# A minibinder against phosphoserine phosphatase

The target was phosphoserine phosphatase from Plagiorchiida.

Target sequence: MVRRNLICRLQRNNIHVCLVSGGLLPIVHTVAEALNVSMENVYANKLIFAEDGSYVDFDHDVPTCHSDGKARVVADLMHRFGTDIVMIGDGMTDCSACPPARFFVGFGGNVERPAVRAATEYFYTQMDDIADLFEHVGLLKT

Starting binder: PRFMRGLSPRRRRRLLREVPELRAWARDADVPNVILVGHDPRDEDGRPSSLASMLRFFRALLN

Every structure and every change in binding described here was computed, and none was measured.

## The two helices

Let's begin on the binder's second helix, where p.Leu62Phe was predicted to stabilize the complex. Leucine had rested against the target's Ala34 and Leu35. Phenylalanine kept both, along with a backbone hydrogen bond to Asn5, and also reached Val31, probably covering this hydrophobic patch more fully. This design became the incumbent, the best so far and the basis for further substitutions.

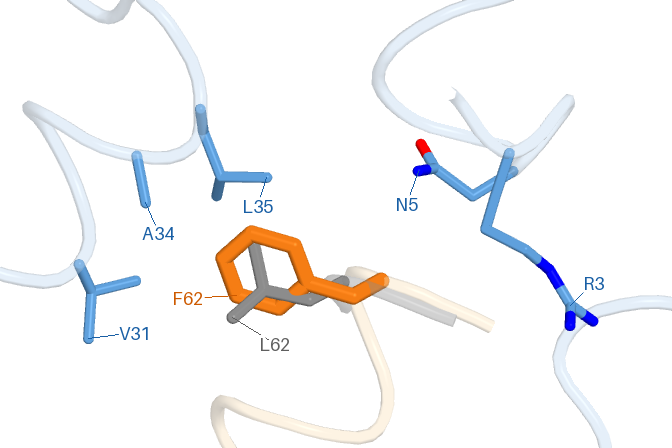
The substitution p.Leu62Phe near target Val31, Ala34 and Leu35, with the old side chain gray, the new one orange and target residues blue. Each close-up shows one of several predicted models, with close polar atoms joined by dashes; the text goes by what most predictions agree on, which may be fewer bonds.

On the first helix, p.Glu18Asp left predicted affinity about level. The shorter acid gave up a hydrogen bond to the target's Tyr122 and only grazed that residue, so the bond apparently mattered little. The incumbent stayed.

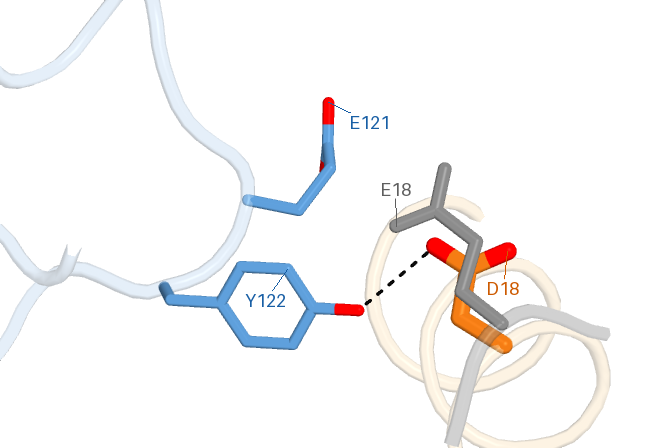
The substitution p.Glu18Asp beside target Glu121 and Tyr122.

Back on the second helix, p.Ala60Pro brought a predicted loss. Proline kept alanine's contact with target Phe107 and added Met127, but the binder's Ser53 and Arg56 lost their hydrogen bonds to target Asn110. Proline lacks the amide hydrogen a helix uses, and may have distorted this one.

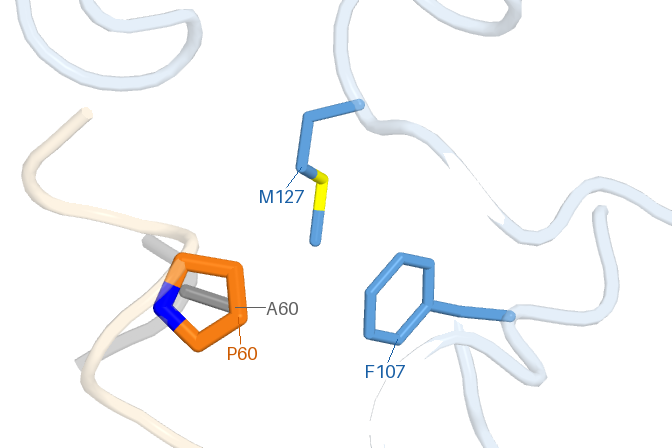
The substitution p.Ala60Pro with target Phe107 and Met127.

## The approach to the strand and the N-terminal loop

Together, p.Ala26Trp and p.Asn33Leu were predicted to destabilize the complex. Trp26 traded contact with target Val137 for packing and a hydrogen bond at Gly138. Leu33 kept its backbone pairing with target His16 but lost Leu139, as did the binder's Trp25. We cannot assign the loss to either substitution alone.

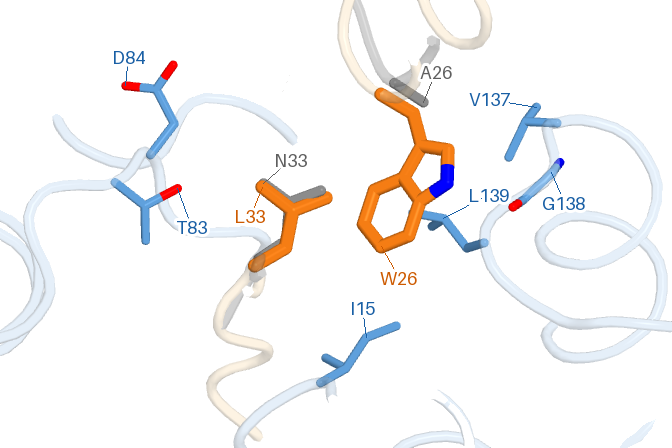
The substitutions p.Ala26Trp and p.Asn33Leu near target Val137, Gly138 and Leu139.

With p.Phe3Asn, predicted affinity hardly moved. That may surprise you, because phenylalanine had lain against the target's Tyr124, Asp132, Leu133 and His136, whereas asparagine merely brushed Glu121. New contacts elsewhere, including a salt bridge from binder Glu21 to target Arg102, may have compensated. The substitution was not kept.

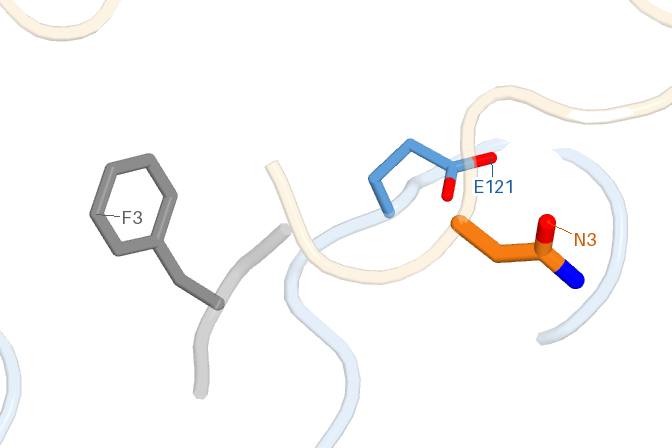
The substitution p.Phe3Asn near target Glu121, with the old binder laid onto the new pose.

Predicted affinity fell with the pair p.Phe3Asp and p.Leu61Lys. Asp3 made no lasting contact, Lys61 left the target's Leu35 and Met127 to skim Arg4 and Asn5, and the binder shifted. Putting a charge in place of that leucine was a plausible cause, though it was never tested alone.

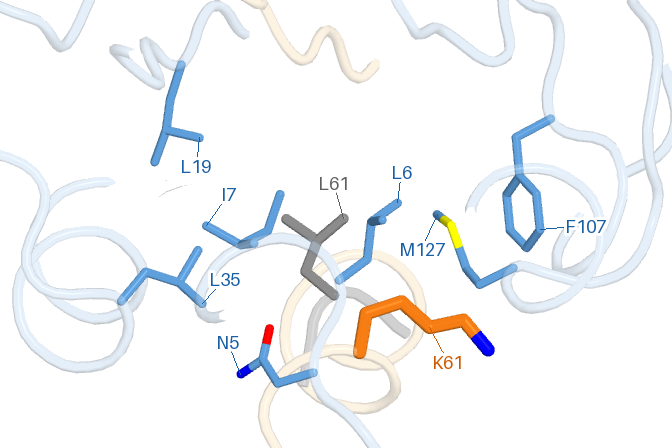
The substitution p.Leu61Lys with target Asn5, Leu35 and Met127.

## Around the strand and the loop that follows it

Combining p.Trp25Asn and p.Asp40Lys produced a large predicted loss. In the incumbent, Trp25 had packed against target Asp84, Val86, Arg102 and Leu139, while Asp40 had hydrogen-bonded to Asp90, Thr93 and Arg113. The new design could not be placed reliably, so we cannot say what replaced those contacts.

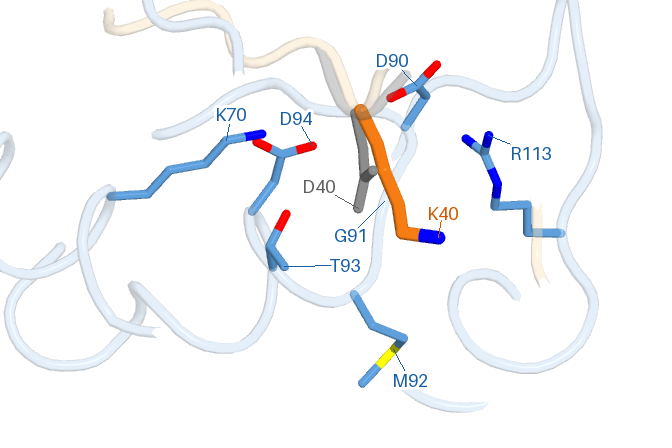
The substitution p.Asp40Lys with target Asp90, Thr93 and Arg113.

The design carrying p.Leu36Phe and p.Phe62Tyr was predicted to destabilize the complex. On the binder's strand, Phe36 kept its backbone pairing and exchanged target Leu19 for Val74 and Ile85. Tyr62 lost target Val31. Either a bulky ring on the strand or a hydroxyl at the hydrophobic patch could have been responsible.

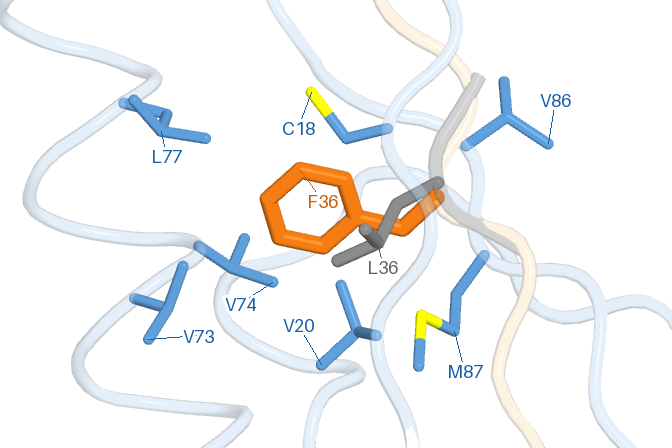
The substitution p.Leu36Phe among target Val20, Val74, Leu77 and Met87.

On its own, p.Asp40Lys gave a predicted loss. The backbone hydrogen bonds survived, but the bond to target Thr93 disappeared, and a positive charge now sat close to target Arg113. Both probably hurt. The loss was smaller than when this substitution was paired, which suggested that Trp25 mattered too.

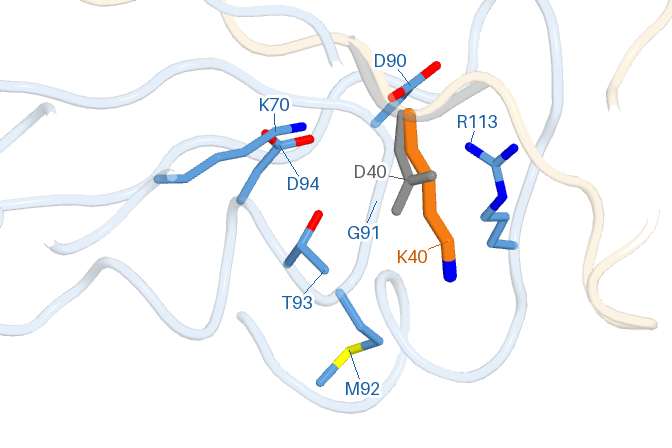
The substitution p.Asp40Lys near target Gly91, Thr93 and Arg113.

When p.Arg23Phe was joined with p.Asp40Asn, predicted affinity fell. Phe23 gave up a hydrogen bond to the backbone of target His136 and settled among Phe103, Phe134, Val137 and Leu139. Asn40 lost the bonds to target Thr93 and Arg113. That fitted a preference for aspartate, although the two effects could not be separated.

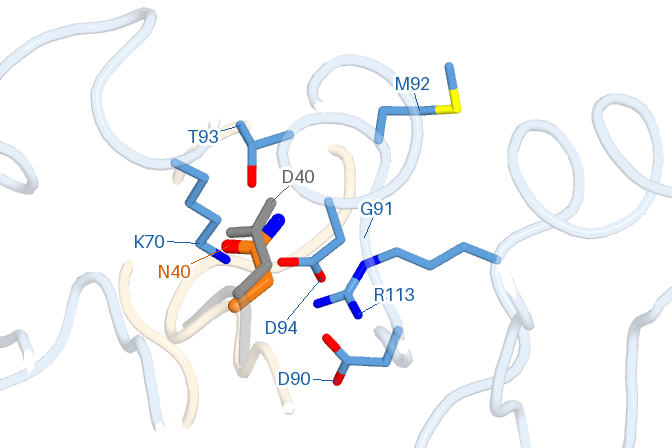
The substitution p.Asp40Asn with target Asp90, Thr93 and Arg113.

## The edges of the interface

Returning to the N-terminal loop, p.Phe3Met was predicted to be about neutral. Methionine still lay against target Tyr124, Leu133 and His136, but without the backbone hydrogen bonds. As with asparagine, the aromatic ring seemed dispensable, and the incumbent remained.

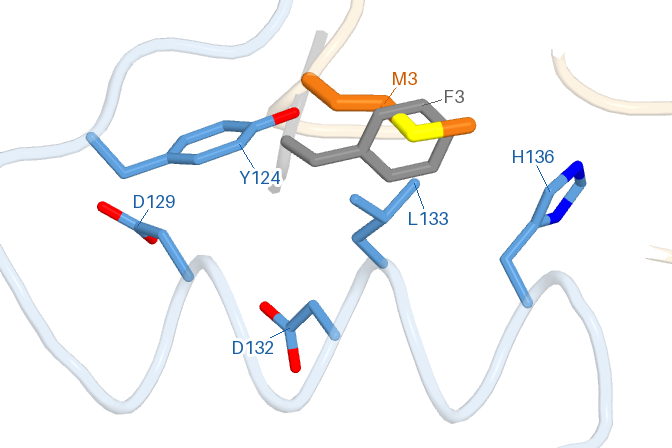
The substitution p.Phe3Met against target Tyr124, Leu133 and His136.

At the start of the strand, p.Asn33Trp was predicted to destabilize the complex. Tryptophan still touched target Leu139, but the backbone pairing with His16 was gone. The bulky ring may have pried the end of the strand away.

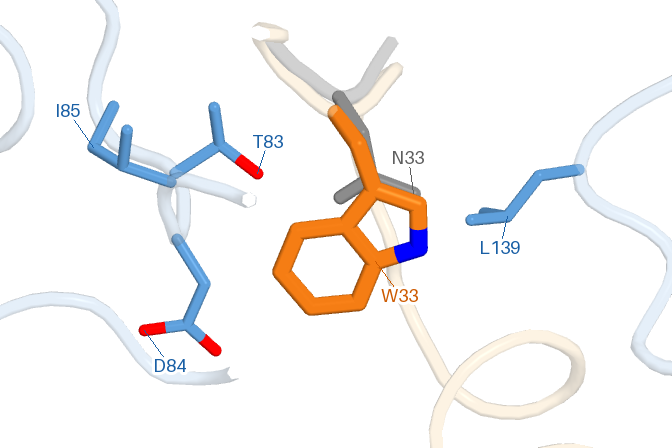
The substitution p.Asn33Trp near target Thr83, Asp84 and Leu139.

No clear predicted change followed p.Glu44Asp. This loop residue kept its charge and moved its contact from target Pro114 to Arg113. Either acid seemed acceptable, and glutamate stayed.

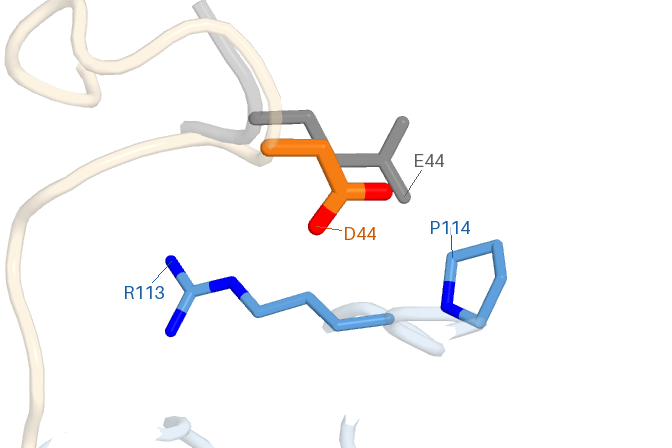
The substitution p.Glu44Asp beside target Arg113 and Pro114.

Near the binder's C-terminus, p.Phe62Glu meant a predicted loss. Glutamate held on to target Asn5 and Leu35 but let go of Val31 and Ala34. A carboxylate is costly to strip of water, and this hydrophobic patch presumably offered little in return.

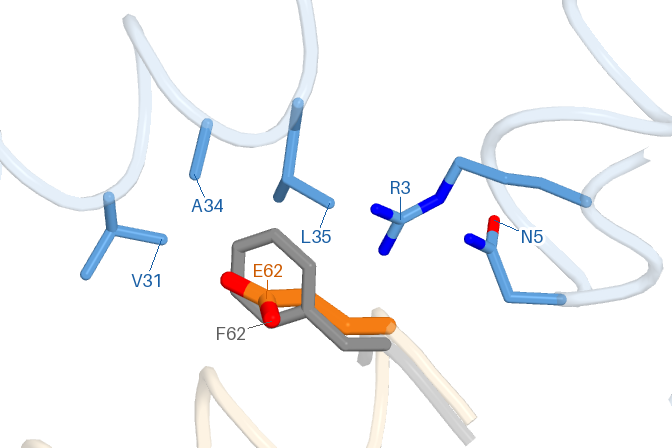
The substitution p.Phe62Glu with target Val31, Ala34 and Leu35.

## The strand and its neighboring helices

Predicted affinity rose with p.Asn33Gln. Glutamine preserved the pairing with target His16 and the contact with Leu139, and added Ile15. Its extra methylene probably supplied reach without tryptophan's bulk, although contacts along the binder's first helix also rearranged around target Tyr122 and His136. This became the incumbent.

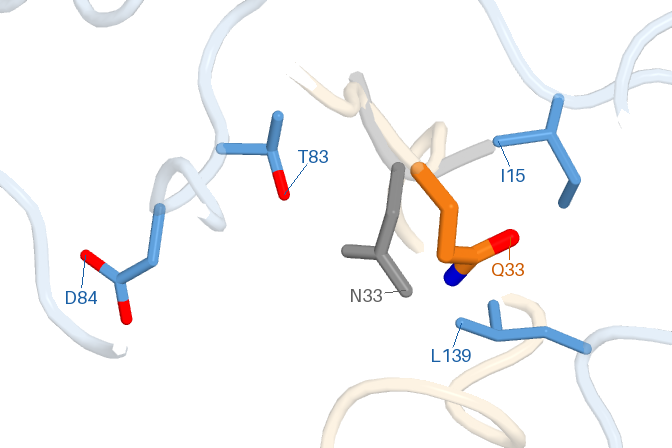
The substitution p.Asn33Gln near target Ile15 and Leu139.

For p.Glu18Ser, the prediction was essentially unchanged. Serine removed a like-charge encounter with target Glu121 and hydrogen-bonded to both Glu121 and Tyr122. Meanwhile the binder's Arg11 lost its salt bridge to Glu121, perhaps cancelling the benefit. Glutamate was retained.

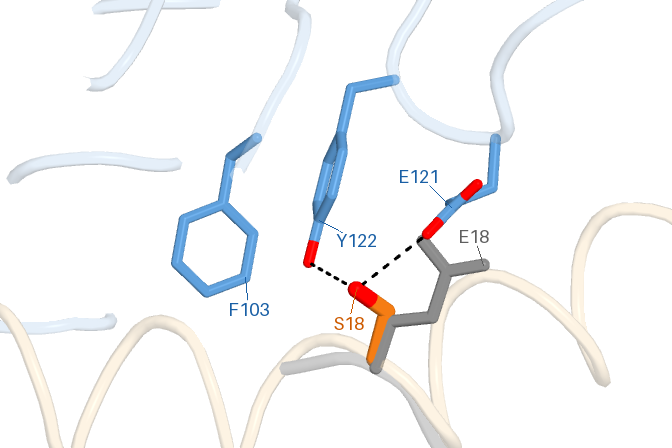
The substitution p.Glu18Ser with target Glu121 and Tyr122.

Just before the strand, p.Pro32Asn made little difference to predicted affinity. Proline had touched target Phe81 and Thr83, while asparagine met Asn14 instead. The position seemed tolerant, and the incumbent stood.

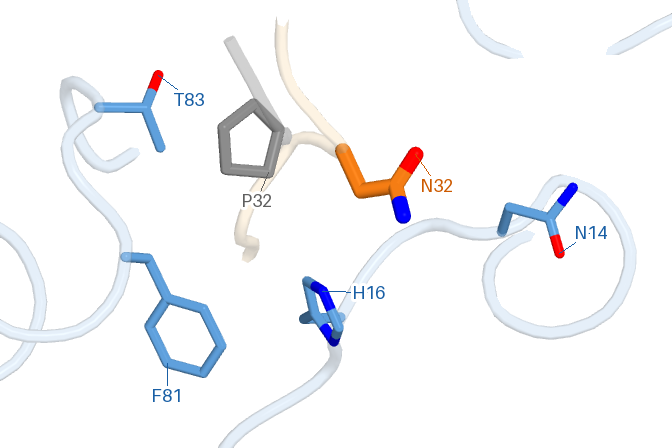
The substitution p.Pro32Asn with target Asn14, Phe81 and Thr83.

The pair p.Val19Met and p.Ile35Tyr was predicted to destabilize the complex severely. Met19 exchanged a backbone hydrogen bond to target Tyr122 for contact with His136 and Val137. Tyr35 remained among target Leu10, Ile15, Val86 and Phe134, lost Ile88, and hydrogen-bonded to the backbone of Leu139. Tyrosine may have crowded this hydrophobic pocket, but it was not tested alone, and the contacts hardly explained so large a loss.

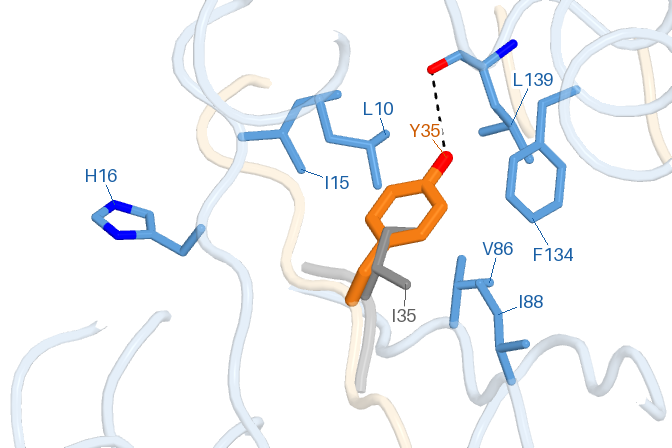
The substitution p.Ile35Tyr among target Leu10, Ile15, Val86, Ile88 and Phe134.

A predicted gain came from p.Leu36Ile with p.Phe58Tyr. Ile36 kept the strand pairing and traded target Cys18 and Leu19 for Val74 and Ile85. Tyr58 kept target Val31, swapped Val28 for Ile27, and hydrogen-bonded to Ser21, which the binder's His39 released. Isoleucine suits strands, and tyrosine's hydroxyl found a partner, so either might have helped. Both were carried forward.

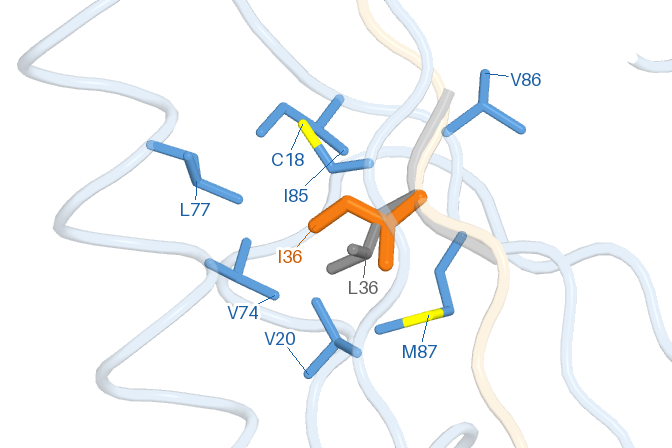
The substitution p.Leu36Ile among target Val20, Val74, Leu77, Ile85 and Met87.

## The interface as a whole

That design was the best overall. It carried p.Asn33Gln, p.Leu36Ile, p.Phe58Tyr and p.Leu62Phe, had a confidently modelled interface, and showed a large predicted gain over the start.

Final binder: PRFMRGLSPRRRRRLLREVPELRAWARDADVPQVIIVGHDPRDEDGRPSSLASMLRFYRALFN

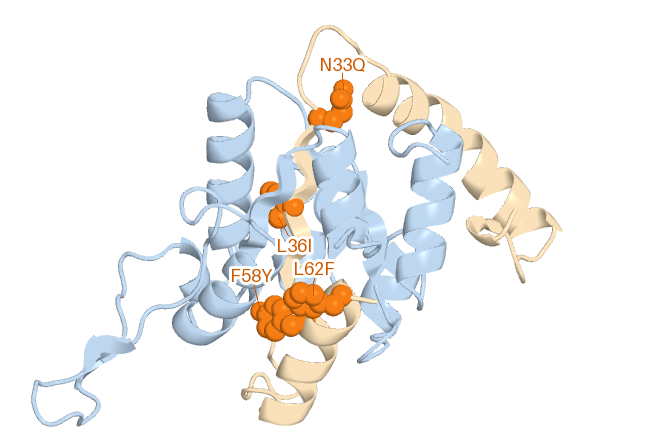
The final complex, with the target pale blue, the binder pale orange and side chains that differ from the start as orange spheres.

So what did this target want? The predictions favored a binder strand, residues 33 to 39, paired with the target's backbone on both sides, along His16 to Gly22 and Val86 to Ile88. They favored glutamine over asparagine or tryptophan at 33, and the best design filled the hydrophobic pockets at 35 and 36 with isoleucine. Aromatic residues at those two positions appeared only in paired designs with predicted losses.

Beyond the strand, the predictions favored aspartate at binder position 40, near target Thr93 and Arg113, and phenylalanine at 62 against target Val31, Ala34 and Leu35. The binder's Trp25, Tyr58 and Leu61 looked worth keeping, though that evidence came from paired substitutions. Positions 3, 18, 32 and 44 tolerated the single substitutions tried. The clearest things to avoid, by these predictions, were lysine at 40, glutamate at 62, tryptophan at 33 and proline within the second helix at 60.